# Side-chain replacements in a minibinder against an oxidoreductase domain

The target is an oxidoreductase FAD/NAD(P)-binding domain-containing protein from Bilateria.

Target sequence: MSQYLMNIPRDQYIDVRGPSGNLHYKGLGVFDIKPDESSPAQKYTAKFVNMICGGSGITPMFQLLSYILSNDKDMTRLSLVFANNSEGDILLRDELDAYTTKFPNQLRVWYVVKEPPANWTYSSGYVTESVLSEHLYPPGNDTLVLLCGPAPMVEFACYPNLAKLNYARNRIFAY

Starting binder sequence: SPLAEARAITKKFYGIFGVLYALHEKYVKSGDKKSLKKVMKALDEVEKKFEPHMKEVAKIKKAEKAKKGGKNN

Here is the predicted structure of the unmutated complex.
Amino acid sequence: MSQYLMNIPRDQYIDVRGPSGNLHYKGLGVFDIKPDESSPAQKYTAKFVNMICGGSGITPMFQLLSYILSNDKDMTRLSLVFANNSEGDILLRDELDAYTTKFPNQLRVWYVVKEPPANWTYSSGYVTESVLSEHLYPPGNDTLVLLCGPAPMVEFACYPNLAKLNYARNRIFAY
Amino acid sequence: SPLAEARAITKKFYGIFGVLYALHEKYVKSGDKKSLKKVMKALDEVEKKFEPHMKEVAKIKKAEKAKKGGKNN
């Protein structure tokens, strides 16, 4: 899986959203995003990209962060909050941990699990305001937030807490 | 219609999630571990009922799209 994702050609745009309402990463912090199916794509630039995902929602996030990290001219900074039921459910854990070791100033990853193992050093339970405030890059005109996961998490853990933390709604995009 | 009825049920689930997520934030902030444990159990139980409901909604949407496909051509 990880080797396949790492082989994406540099000259291709990554479609990190579903079949309709695409988000296309153009490199160097530049995105083309349709706000909805009926709207034309608009250009967004970011120095900081916050990603919040759960379960299989890691797939588009991993594709994006791998593409960014594979280009040494791309200085976009990344934070990932990754929610799962248990440690054993964390897809791509070894690959993510290796990336944080290799790129400690560019990628941060924080895990949240409902059923933590003994000696768990990350967060337990659900995604909360405090988890987001501690682990996301702060809001601003150079910050984007990308969401991909179970609808209840997106609707009730992500949007309300991001609003409380002053992230602009027009710079938050869900898959 | 079947889709309208399914969406009404989805709205009821979202009402429950809204209350439970708000209580979860409250008890995390206050440090009330006993209440937090109860809310987390309730969230887990609701999630387990919600997942099959959303699969049923997807089936209903697919069936309605197949019926209307000829109109949009």
């Amino acid at each position: 899986m990880s080797q396949y994702l790492m082989n994406i050609p540099r000259d291709q745009y990554i479609d990190v959203r579903g079949p309709s309402g695409n988000l296309h990463y153009k490199g160097l912090g530049v995105f083309d995003i349709k706000p909805d199916e009926s709207s034309p794509a608009q250009k967004y630039t970011a120095k900081f990209v916050n990603m919040i995902c759960g379960g299989s929602g890691i797939t588009p996030m991993f594709q994006l962060l791998s593409y960014i990290l594979s280009n040494d001219k791309d200085m976009t900074r990344l934070s990932l909050v990754f929610a799962n039921n248990s440690e054993g459910d964390i897809l791509l854990r070894d690959e993510l941990d290796a990336y944080t070791t290799k790129f400690p100033n560019q990628l941060r990853v924080w895990y949240v699990v409902k059923e933590p193992p003994a000696n768990w050093t990350y967060s337990s339970g659900y995604v909360t305001e405090s988890v987001l405030s501690e682990h996301l890059y702060p809001p601003g005109n150079d910050t984007l937030v990308l969401l991909c996961g179970p609808a209840p998490m997106v609707e009730f853990a992500c949007y309300p807490n991001l609003a409380k933390l002053n992230y602009a709604r027009n710079r938050i995009f869900a898959y | 219609s079947p889709l309208a009825e399914a969406r009404a049920i989805t709205k009821k689930f979202y009402g429950i999630f809204g209350v439970l997520y708000a209580l979860h934030e409250k008890y995390v902030k206050s440090g009330d571990k006993k209440s937090l444990k109860k809310v987390m159990k309730a969230l887990d139980e609701v999630e387990k009922k919600f997942e099959p409901h959303m699969k049923e909604v997807a089936k209903i949407k697919k069936a309605e799209k197949a019926k209307k496909g000829g109109k949009n051509n």

Every structure and effect described here comes from a prediction model, and no binding was measured.

## 1. Y14M and H24N

The first variant carried Y14M and H24N, both in the binder's first helix, and its predicted binding was stronger than that of the starting design. Y14 had packed only against F156 of the target. M14 kept that contact and also reached the target's A151, P152 and E155, perhaps because a flexible methionine follows this helical surface more closely than a rigid ring does.

The binder's H24 had rested on target Y126, whereas N24 only grazed Y126 and T128. Elsewhere, binder Y21 gained a contact with target M153, and binder K29 came near the like-charged target K164. The wider reach of M14 is a plausible source of the gain, although the replacements were not tested separately. This variant became the working design.

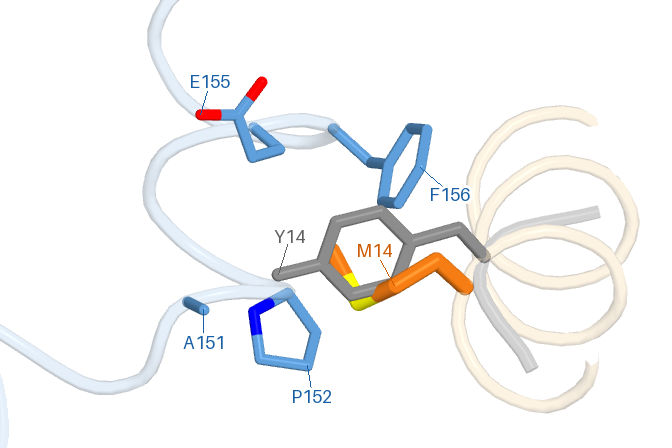
Y14M is shown with target A151, P152, E155 and F156, with the old side chain in gray, the new one in orange and the target's residues in blue. Throughout, dashed lines are the polar contacts of just the one model drawn; the text counts only contacts that most of the models share.

## 2. M40S and L43I

M40S and L43I, in the second helix, were predicted to impair binding severely. In the working design, M40 lay against the target's loop residues G125 and Y126, and L43 also packed on Y126. The variant could not be placed reliably on the target. Serine has little of methionine's reach, and isoleucine branches closer to the backbone than leucine, so either could have loosened the packing around Y126. Neither was kept.

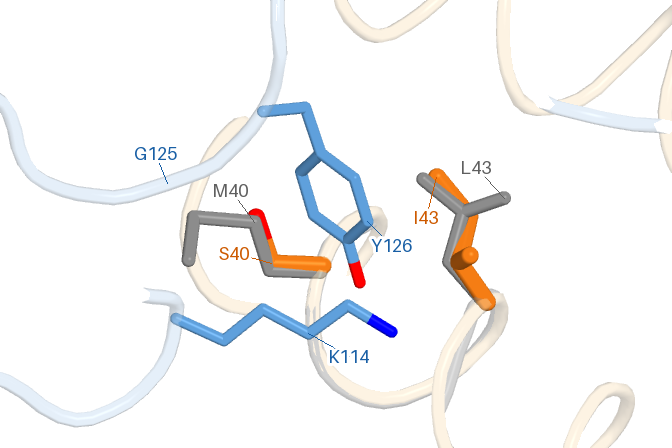
M40S and L43I are shown with target K114, G125 and Y126.

## 3. E25Y and E47I

With E25Y in the first helix and E47I in the second, predicted binding was much weaker. The binder's E25 had packed on target T128 and formed hydrogen bonds to N161 and the backbone of E129, despite lying near that residue's negative charge. The binder's E47 had formed a salt bridge with target K114, and both packed against and hydrogen-bonded to Y126.

The variant settled into a different pose, with Y25 against the target's R17 and H24 and I47 against the target's S56. Losing both carboxylates probably removed polar interactions that specified the original site. The working design was unchanged.

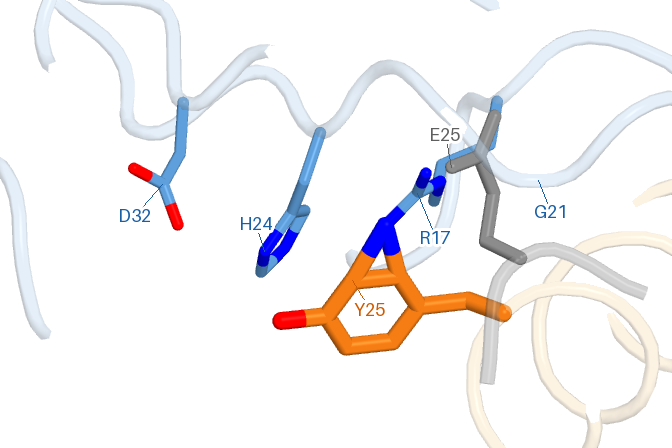
E25Y is shown with target R17, G21, H24 and D32, with the old binder laid onto the new pose.

## 4. M40Q and D44E

The predicted effect of M40Q and D44E, both in the second helix, was positive. Q40 still packed on target Y126, though it lost methionine's contact with G125. Glutamine has a similar length to methionine and a polar tip, which may suit a partly exposed position.

D44 had formed a salt bridge with target K114, while the longer E44 gave this up and sat near the like-charged target E115. That exchange would ordinarily look unfavorable, so the contacts do not explain the gain. Both replacements entered the working design.

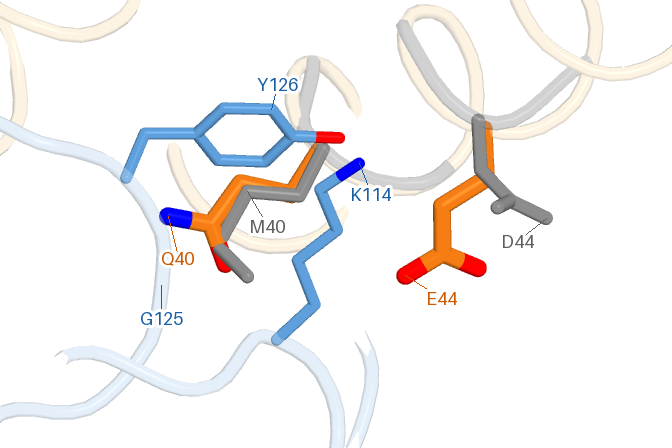
M40Q and D44E are shown with target K114, G125 and Y126.

## 5. M14Q and E47D

Combining M14Q with E47D made predicted binding far weaker, and no dependable pose emerged. Glutamine put a polar amide where M14 had covered the largely nonpolar surface around target P152 and F156. Aspartate preserved the charge of E47 but was shorter by a methylene group, which may have left it unable to engage target K114 and Y126 together. Either change could account for the loss, and both were discarded.

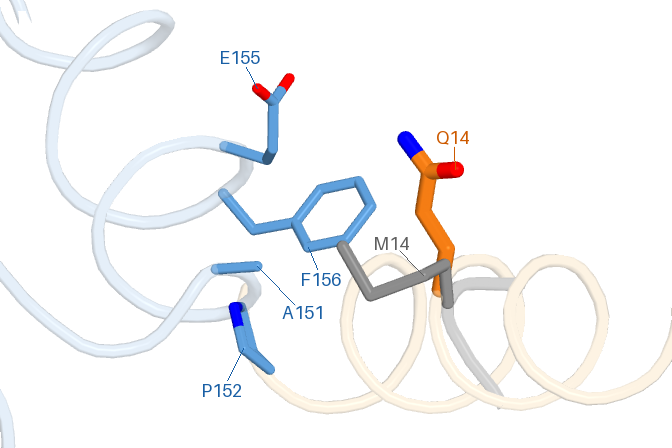
M14Q is shown with target A151, P152, E155 and F156, with the variant laid onto the earlier design's pose.

## 6. G18L and L43F

G18L and L43F had a strongly negative predicted effect. G18, in the first helix, had made only marginal contact with target F156, while L43 packed on target Y126. Both replacements added hydrophobic bulk, yet the model found no convincing placement for the binder. A phenyl ring at 43 may have crowded Y126. Since variant 2 also lost its pose when L43 changed, this position may be sensitive to shape, but G18L could have contributed too. The working design stayed as it was.

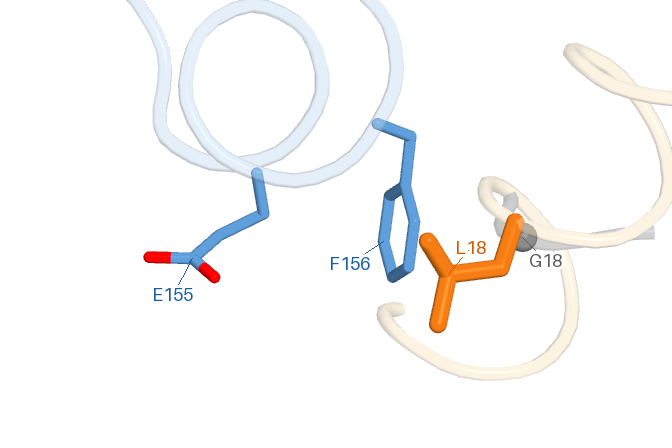
G18L is shown with target E155 and F156, with the variant laid onto the earlier design's pose.

## 7. N24H and K29R

This variant restored the original histidine through N24H and added K29R, a pair predicted to impair binding. H24 regained its packing on target Y126. In the working design, K29 formed a salt bridge with target E129 while lying near K164, but R29 held no lasting contact with the target despite carrying the same charge.

The binder's Y21 also lost target M153, and its E25 lost both the packing on T128 and the hydrogen bond to the E129 backbone. The recovered histidine contact apparently did not make up for these losses. N24 and K29 were retained.

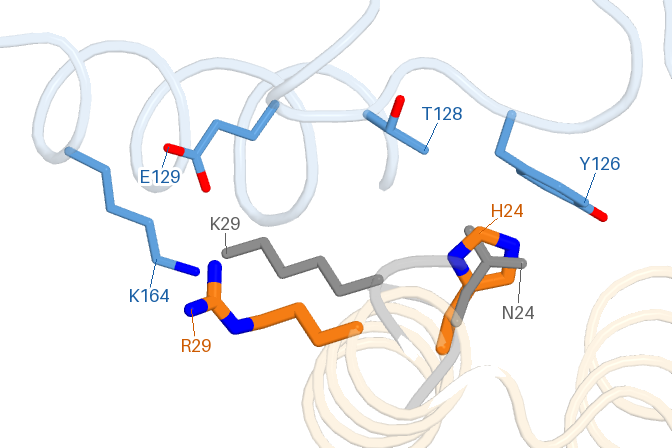
N24H and K29R are shown with target Y126, T128, E129 and K164.

## 8. F17V and E47A

Predicted binding was far weaker after F17V and E47A, and the binder's placement became uncertain. F17, in the first helix, had packed on target P152 and F156. Aromatic rings pair well with proline and with other aromatics, and valine would cover much less of that surface. Alanine at 47 could form neither the salt bridge to target K114 nor the hydrogen bond to Y126. With both regions disturbed at once, the loss could not be assigned to one, and the variant was set aside.

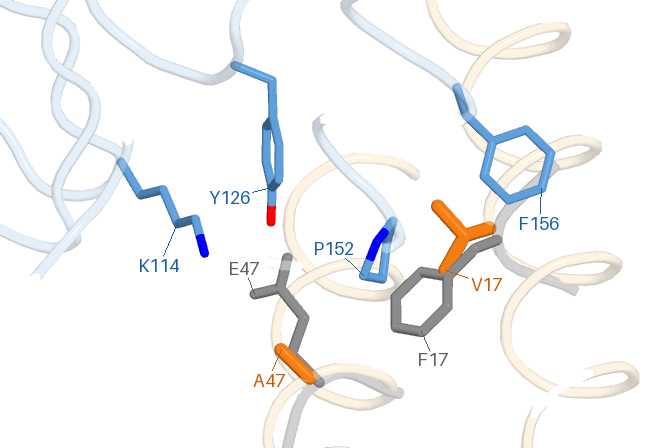
E47A and F17V are shown with target K114, Y126, P152 and F156, with the variant laid onto the earlier design's pose.

## 9. Y21N and Q40N

Two replacements with asparagine, Y21N and Q40N, were predicted to impair binding greatly. The binder's Y21 had occupied the middle of the interface, linking the target's loop residue Y126 to the helical patch of P152, M153, F156 and A157. A small polar side chain could hardly fill that space. N40 also had less reach toward target Y126 than Q40. No reliable pose remained, most plausibly because the central ring was gone, though that change was not isolated. Neither replacement was carried forward.

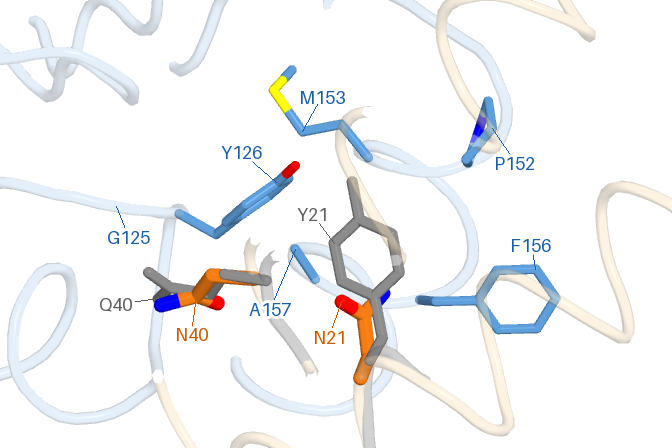
Y21N and Q40N are shown with target G125, Y126, P152, M153, F156 and A157, with the variant laid onto the earlier design's pose.

## 10. G18P and K26E

For G18P and K26E, both in the first helix, the predicted effect was strongly negative. P18 packed on target F156, which glycine had only brushed, but the binder's M14 lost its contacts with target A151 and E155. Proline lacks the backbone NH needed for helical hydrogen bonding, so it may have distorted the helix a turn away from M14. Position 26 had no steady target contact as either lysine or glutamate, although the charge reversal could have acted indirectly. The pair was dropped.

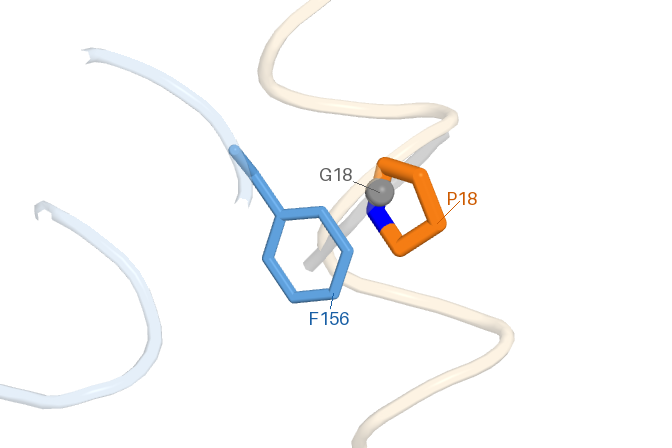
G18P is shown with target F156.

## 11. G18K and Q40E

G18K together with Q40E left predicted binding essentially unchanged. K18 packed on target F156, as lysine can do with the hydrocarbon part of its side chain, and E40 packed on target Y126 as glutamine had. Position 18 therefore had room for a long, flexible residue. The replacements may each have been neutral, or their effects may have cancelled. The working design kept G18 and Q40.

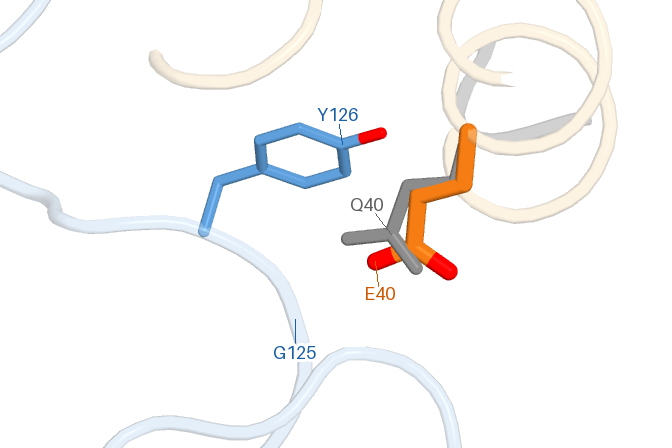
Q40E is shown with target G125 and Y126.

## 12. F17Y and E47R

F17Y and E47R gave much weaker predicted binding, with no trustworthy pose. Tyrosine added a hydroxyl to a ring that had packed on target P152 and F156, where there may be no partner for it. Arginine replaced the salt-bridging E47 with a positive charge that would be expected to repel target K114. The charge reversal is the more obvious liability, but this variant could not show whether Y17 alone would be tolerated. Both replacements were rejected.

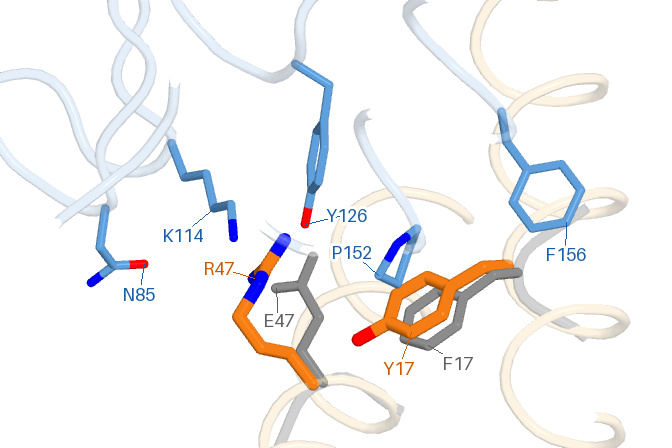
E47R and F17Y are shown with target N85, K114, Y126, P152 and F156, with the variant laid onto the earlier design's pose.

## 13. M14Q and Q40M

Pairing M14Q with Q40M was predicted to impair binding severely, and the binder again lacked a well-defined position. Methionine at 40 had packed on target G125 and Y126 in earlier designs without any such collapse, so suspicion falls mainly on Q14, which also appeared in variant 5. The target surface at A151, P152, E155 and F156 seems to need a hydrophobic partner, and an amide of similar length appears to be a poor substitute. M14 and Q40 stayed in the working design.

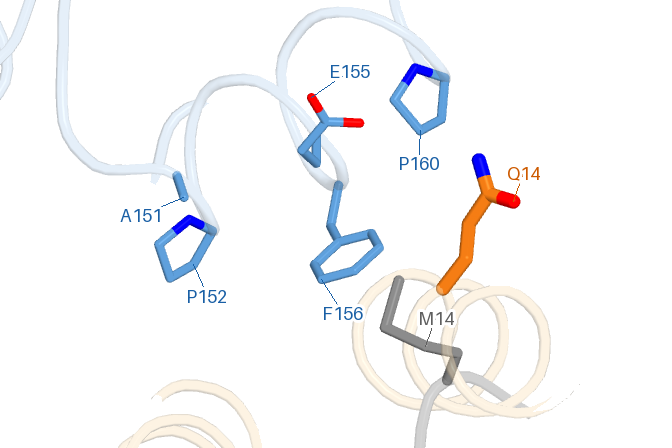
M14Q is shown with target A151, P152, E155, F156 and P160.

## 14. G18K and F50Y

When G18K was combined with F50Y, in the second helix, predicted binding was stronger. K18 again packed on target F156, adding contact that glycine could scarcely provide, and lysine also generally favors a helix more than glycine does. Y50 preserved phenylalanine's packing on target P152, with no new hydrogen bond to the target evident.

The neutral result of variant 11 might suggest that F50Y supplied the gain, but Q40E could have masked a benefit from K18 there. Both replacements joined the working design.

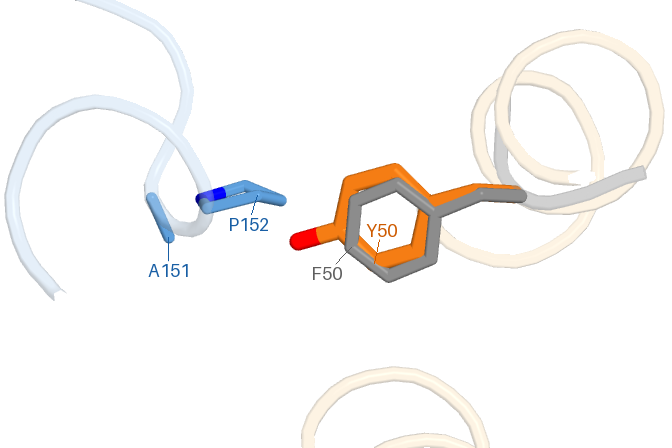
F50Y is shown with target A151 and P152.

## 15. Q40E and E47H

The predicted effect of Q40E with E47H was negative. E40 maintained the packing on target Y126. H47, however, lay against target P152 and gave up glutamate's salt bridge to K114, along with its hydrogen bond and packing with Y126. The binder's Y21 also lost target M153. Because Q40E had been part of a neutral pair in variant 11, the lost E47 interactions are the likelier cause. Neither replacement was adopted.

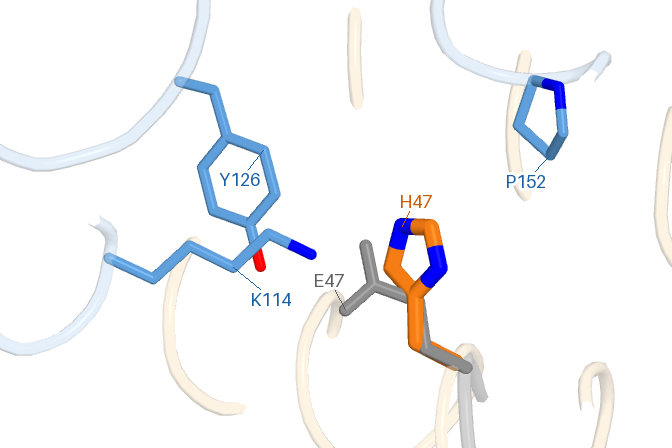
E47H is shown with target K114, Y126 and P152.

## The final design and what the target favors

The best design overall was variant 14, which differed from the start by Y14M, G18K, H24N, M40Q, D44E and F50Y. Its predicted binding was much stronger than that of the starting design, and its interface was modelled with confidence.

Final binder sequence: SPLAEARAITKKFMGIFKVLYALNEKYVKSGDKKSLKKVQKALEEVEKKYEPHMKEVAKIKKAEKAKKGGKNN

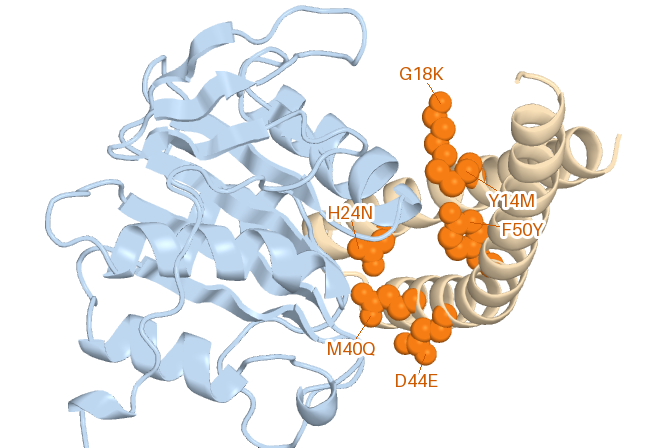
The whole final complex is shown with the target in pale blue, the binder in pale orange and the side chains that differ from the start as orange spheres.

The predictions favor close, largely nonpolar packing on the target's helical patch around P152 and F156. In the binder, this means a flexible hydrophobic methionine at 14, phenylalanine at 17, an aromatic ring at 50 and a central tyrosine at 21 that also reaches target Y126. Lysine fits at 18, against target F156.

Around the target's Y126 loop, they favor leucine at binder position 43, a long side chain such as glutamine at 40, and glutamate at 47 to engage both K114 and Y126. Every variant that replaced E47 had weaker predicted binding, whereas the salt bridge from position 44 was dispensable. At the polar edge, the favored arrangement has binder E25 hydrogen-bonding to target N161 and the E129 backbone, binder K29 pairing with E129, and asparagine at 24.

The predictions argue against glutamine at 14, small residues at 17, 21 or 40, proline within the first helix, a change of shape at 43, and the loss of either glutamate at 25 or 47. Because all replacements were made in pairs, these preferences for individual positions remain inferences.